User: The target is a Campylobacter methyl-accepting chemotaxis protein: MAEQTSLLSLNTSIEAARAGKLGRGFAVVADEVRKLSENTQMGLGEMEGAIKLVIQTIQSIAKSSNSSTQEMNFIRDKSNEFSKIISNLINSGKEISDKLEQRSNVSEDFEKNVNKLKCYEDVLAKLNQY

The starting minibinder is: MLEKLLELIEEQDEAVDKIDELNEEIIELIEETAQALEDKDVEKADELMELLEEHNEAMMENADIVEELQEEIGEVKGEMIEEMAEEIEGHH

Where do they meet?

Expert: The binder's two long helices lie along the target's helices. The target offers hydrophobic side chains, including Phe26, Val54, Phe82, Leu89, Ile96 and Phe110, interspersed with polar ones such as Lys78, Ser92 and Arg103. All structures and binding effects here come from computation, not measurement. Each variant is compared with the baseline, the best design so far.

User: Evaluate E53Q: better binder, worse binder, or equivalent?

Expert: Predicted to be equivalent. Binder Glu53 touches target Ile85 and sits near the like-charged target Glu81. Glutamine keeps the contact and removes the charge, so that repulsion seems to cost little. The baseline stays.

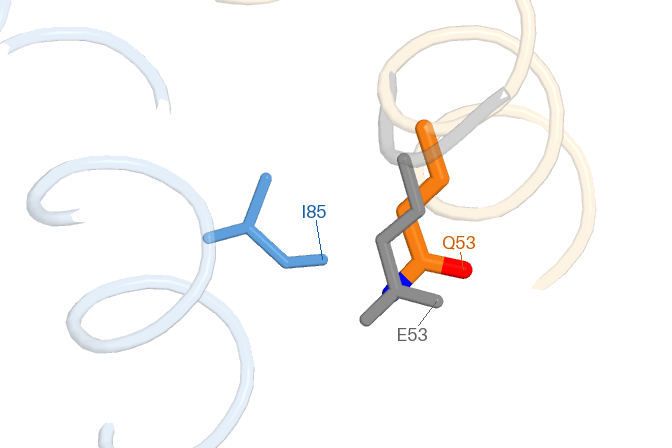
E53Q beside target Ile85, with the old side chain gray, the new one orange and target residues blue. The close-ups each come from a single predicted structure, whose polar contacts are dashed; some don't hold up in repeat predictions, and the text doesn't count them.

User: How does I9W/D13N/A34Q alter the interaction?

Expert: It leaves the modelled interaction essentially unaltered. Binder Trp9 adds target Phe26 to the existing Val29 contact, and binder Gln34 hydrogen-bonds to target Thr57. Binder Asn13 trades a salt bridge with target Arg103 for a hydrogen bond. Gains and losses may cancel, and none of the three is kept.

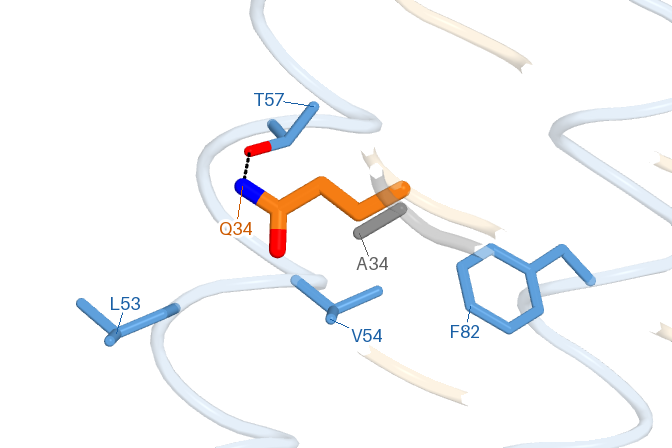
A34Q with target Leu53, Val54, Thr57 and Phe82.

User: Does L52W/M60V/E67P hurt or help binding?

Expert: It is predicted to hurt, and no reliable binding arrangement emerges. In the baseline, binder Leu52 meets target Phe82 and Ile85, binder Met60 covers target Ile96, and binder Glu67 pairs with target Lys99. Tryptophan could crowd, valine could fall short, and proline tends to break helices, but their effects cannot be separated.

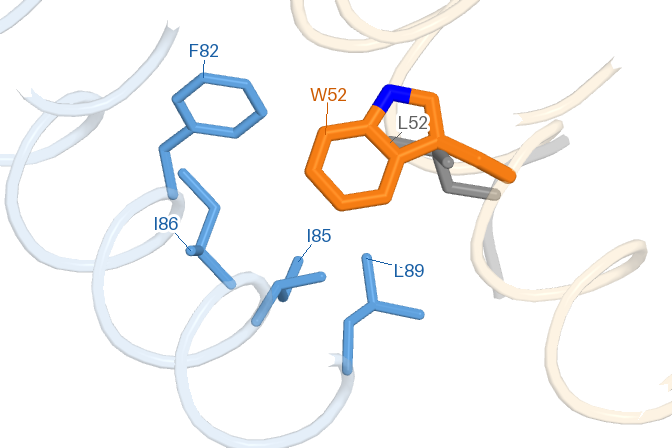
L52W with target Phe82, Ile85, Ile86 and Leu89.

User: I'm thinking about N56A. Worth it?

Expert: Probably not; binding is predicted to fall, and the binder's placement becomes uncertain. Its Asn56 rests against target Leu89 and hydrogen-bonds to target Ser92. Alanine cannot form that side-chain bond, which may help hold the helices in register.

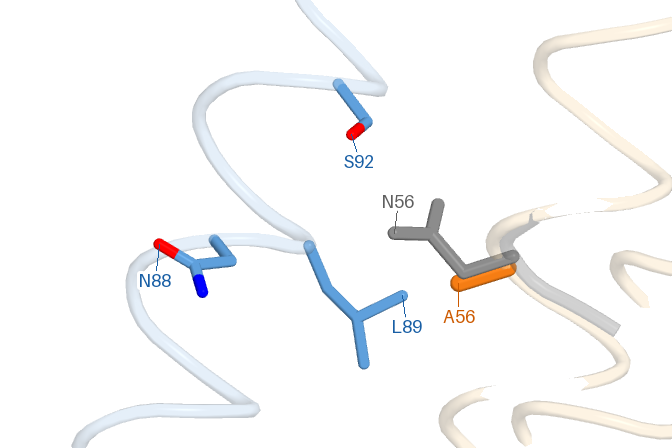
N56A with target Asn88, Leu89 and Ser92.

User: Is L2V better, worse or equivalent?

Expert: Equivalent, by prediction. Binder Leu2 has no consistent partner, while valine touches target Lys21. A small contact at the helix tip apparently adds little, so leucine stays.

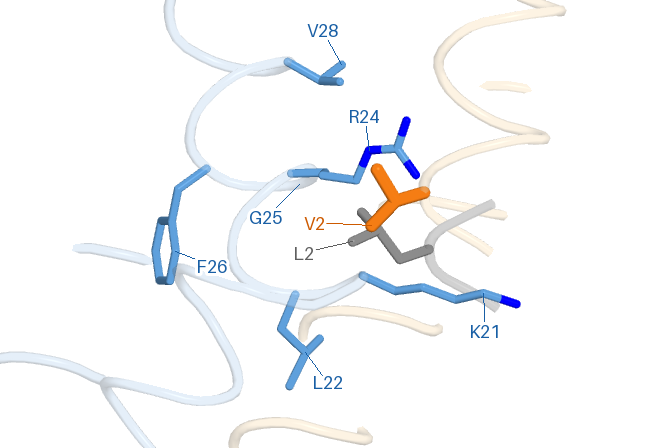
L2V with target Lys21, Leu22, Gly25 and Phe26.

User: What does L2M do to the interaction?

Expert: No real change is expected. The flexible methionine reaches target Leu22 and Gly25, but this end of the binder seems tolerant of different hydrophobic shapes. The baseline stands.

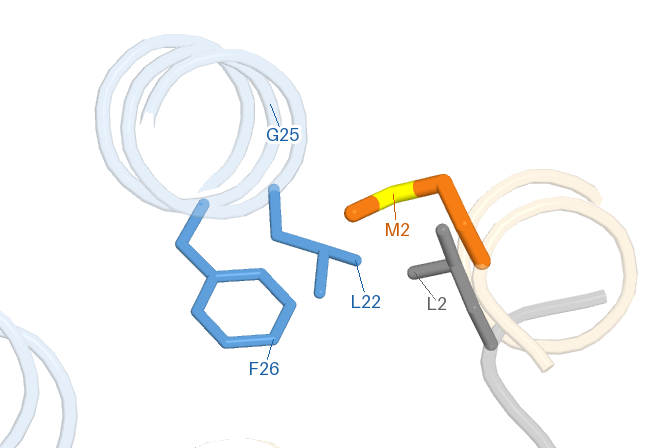
L2M with target Leu22, Gly25 and Phe26.

User: Say whether D13E/D46E/L52Y hurts or helps.

Expert: It hurts in the prediction, leaving no dependable model of the complex. Binder Asp13 and Asp46 form salt bridges with target Arg103 and Lys78, and longer glutamates might misplace those charges. Tyrosine also brings bulk and a hydroxyl toward hydrophobic target Phe82 and Ile85. Any of these could contribute.

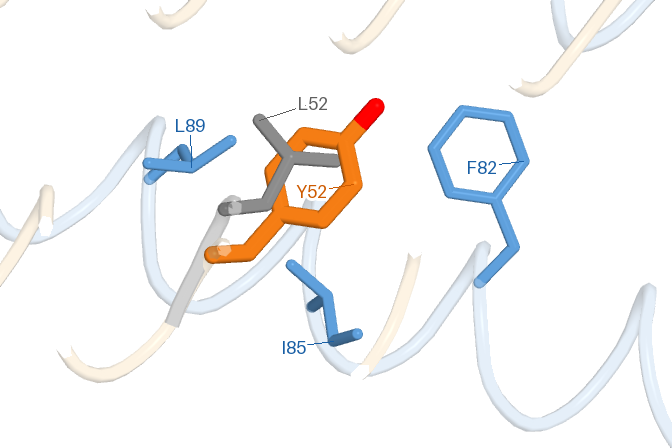
L52Y laid onto the earlier design's pose, with target Phe82, Ile85 and Leu89.

User: Would E38Q/K77Q/E89F be worth it?

Expert: Probably, yes. A gain in binding is predicted, and this becomes the baseline. Binder Gln38 loses glutamate's contact with target Thr57, while binder Gln77 touches target Phe110 as lysine does. Binder position 89, previously without a steady partner, now sets phenylalanine against target Tyr120 and Leu124. Extending the hydrophobic interface is a plausible explanation, though no mutation is isolated.

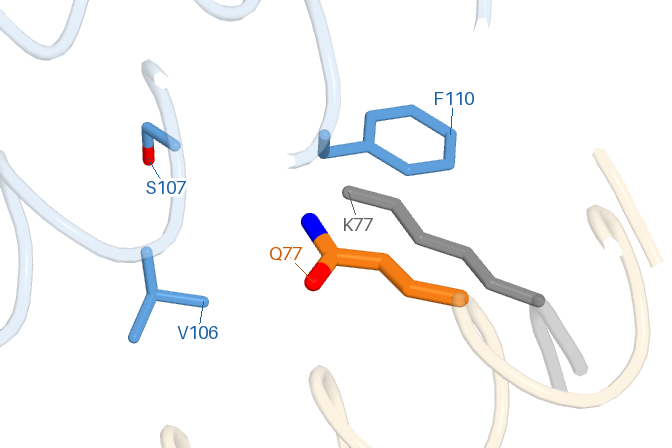
K77Q with target Val106, Ser107 and Phe110.

User: Evaluate Q77V: better, worse or equivalent?

Expert: A worse binder is predicted, so glutamine stays. Valine still touches target Phe110, but binder Ile88 loses target Leu117 and Glu121. Short, branched valine suits helices less than glutamine or lysine does, and may shift this stretch.

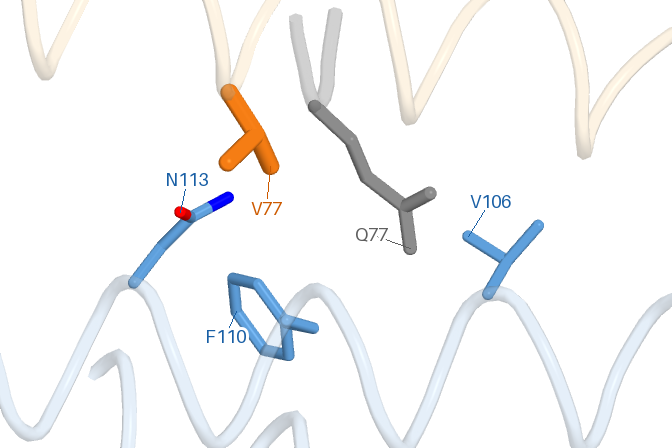
Q77V with target Val106, Phe110 and Asn113.

User: State how I30L alters the interaction.

Expert: The modelled interaction is enhanced, and Leu30 joins the baseline. Isoleucine touches target Val54, Ile86 and Leu89, whereas leucine meets Phe82 and Leu89. Nearby, binder Ile26 gains target Met47, and binder Ala34 gains target Val54. Branching farther from the backbone probably lets the helix settle better into this hydrophobic patch.

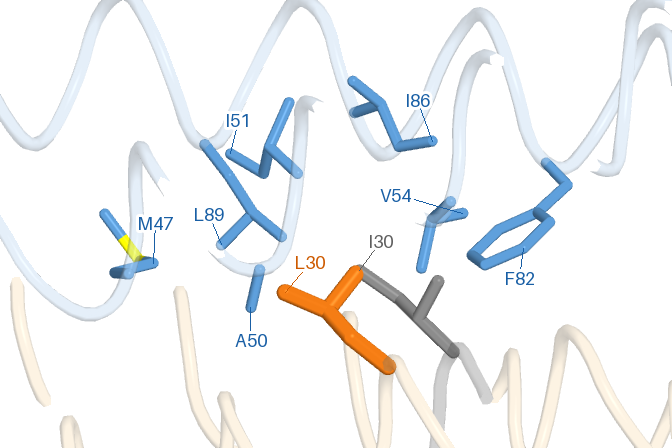
I30L with target Met47, Ala50, Ile51, Val54, Phe82, Ile86 and Leu89.

User: Does L5I/I26E/I81S help or hurt?

Expert: It is predicted to hurt badly. Binder position 5 loses target Phe26 and Phe110. Binder Glu26 puts a charge against nonpolar target Met47 and Leu89. Binder Ile81 spans target Phe110, Asn113, Val114 and Leu117, whereas serine only grazes Asn113. Each change plausibly weakens hydrophobic burial, but their shares are unknown.

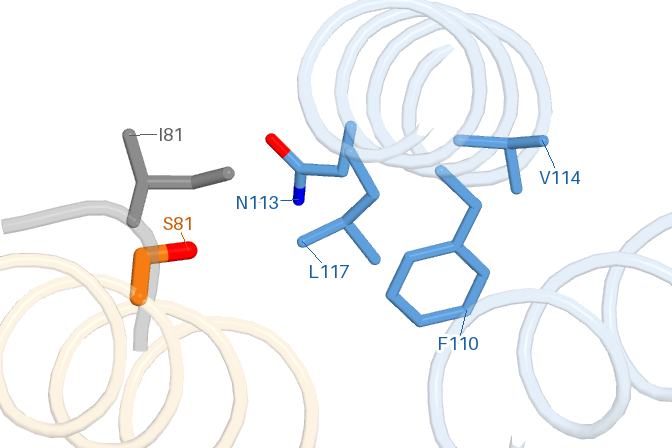
I81S with target Phe110, Asn113, Val114 and Leu117.

User: What about D13E alone? Worth it?

Expert: Probably not; weaker binding is expected. Binder Glu13 touches target Leu36 and loses aspartate's salt bridge to target Arg103. The charge is unchanged, so length seems to matter. Asparagine, which matches aspartate's length, retains a hydrogen bond there in the earlier combined variant.

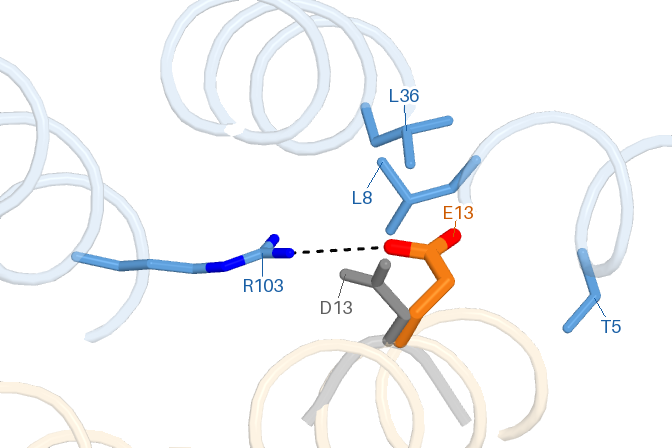
D13E with target Thr5, Leu8, Leu36 and Arg103.

User: Is L2F a better binder, worse, or equivalent?

Expert: Equivalent in the model. Binder Leu2 now touches target Leu22, and phenylalanine adds Phe26. As with valine and methionine, the added contact makes little difference, so leucine remains.

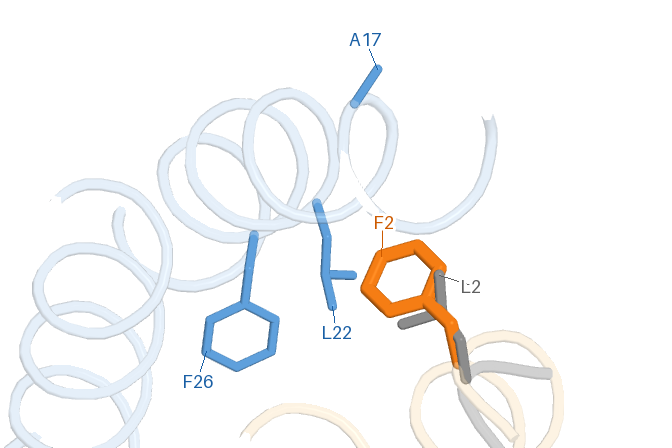
L2F with target Ala17, Leu22 and Phe26.

User: How does Q70D change the interaction?

Expert: It is predicted to leave it much the same. Both side chains lie against target Arg103, and aspartate forms no salt bridge. An opposite charge nearby is apparently not enough, and the baseline holds.

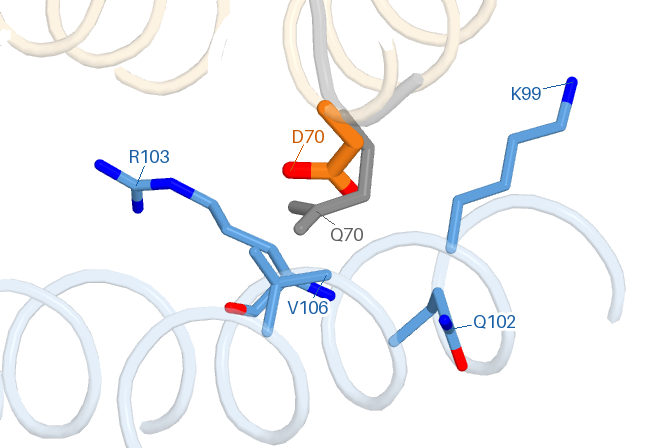
Q70D with target Lys99, Gln102, Arg103 and Val106.

User: Say whether V16Q hurts or helps.

Expert: Neither, by prediction. Binder Val16 only brushes the target. Glutamine reaches target Leu36 and Leu100 and hydrogen-bonds to Thr40 and Arg103. Stripping water from its amide may offset those bonds, and valine stays.

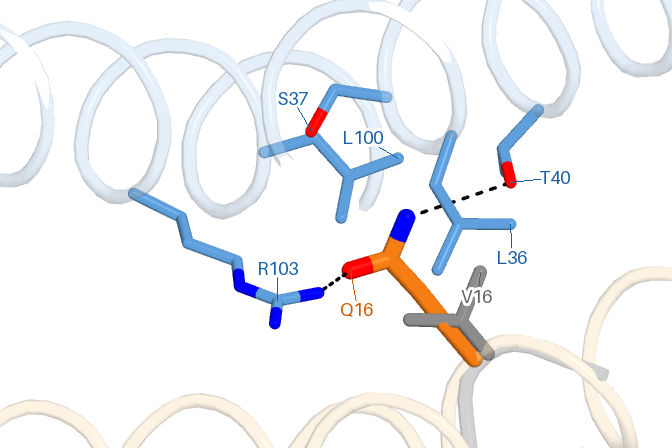
V16Q with target Leu36, Ser37, Thr40, Leu100 and Arg103.

User: I'm considering V42E. Worth it?

Expert: Probably, yes. Binding is predicted to improve, and Glu42 enters the baseline. Valine simply touches target Lys78, while glutamate forms a salt bridge with it and also meets target Phe74. Its length likely delivers the charge while its carbons lie against the ring.

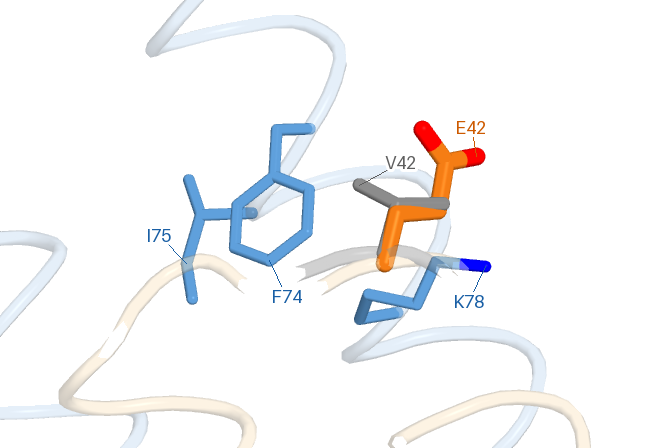
V42E with target Phe74, Ile75 and Lys78.

User: Evaluate Q12N: better, worse or equivalent?

Expert: Far worse, according to the prediction. Asparagine still touches and hydrogen-bonds to target Arg103, so local contacts don't explain the drop. Elsewhere, binder Glu3 loses its salt bridge to target Arg18, and binder Leu5 and Ile9 lose target Phe110 and Phe26, respectively. The shorter side chain may pull the helix out of position.

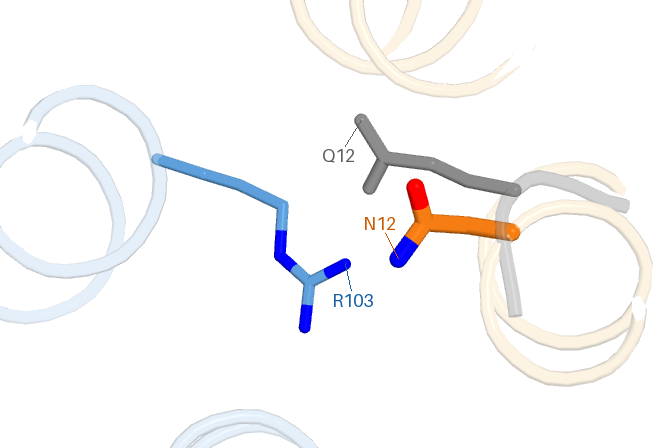
Q12N with target Arg103.

User: Which design is best overall?

Expert: The one carrying I30L/E38Q/V42E/K77Q/E89F, predicted to bind far better than the start: MLEKLLELIEEQDEAVDKIDELNEEIIELLEETAQALQDKDEEKADELMELLEEHNEAMMENADIVEELQEEIGEVQGEMIEEMAEEIFGHH

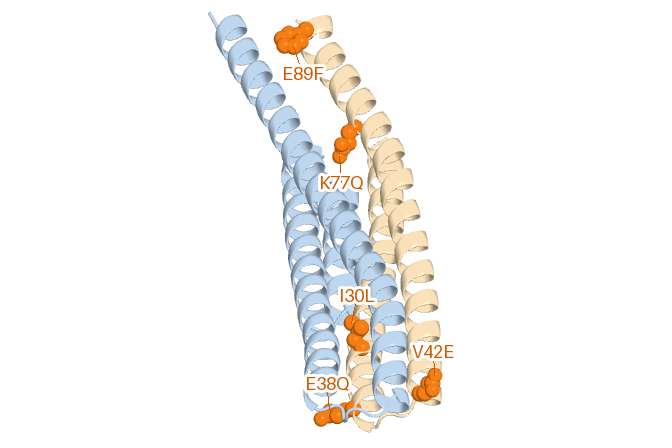
The final complex, with the target pale blue, the binder pale orange and side chains differing from the start as orange spheres.

User: What does this target want from a binder?

Expert: The predictions favor a long hydrophobic face. Binder Leu5 and Ile9 cover target Phe26, binder Ile26 and Leu30 meet target Leu89, and binder Ile81 lies against target Phe110 and Leu117. Binder Phe89 extends that face to target Tyr120 and Leu124. Of these, only Leu30 is tested alone.

They also favor polar side chains of the right length: binder Gln12 and Asp13 near target Arg103, binder Glu42 at target Lys78, and binder Asn56 at target Ser92. Asp13's salt bridge is absent from the final model, so its role is less certain. Binder position 77 prefers glutamine to valine, while positions 2, 16, 53 and 70 tolerate the changes tried.

The predictions argue against shortening binder Gln12 or Asn56 and lengthening Asp13. From combined variants, they more tentatively disfavor polar residues in the hydrophobic face, large aromatics at binder position 52, and proline within a helix.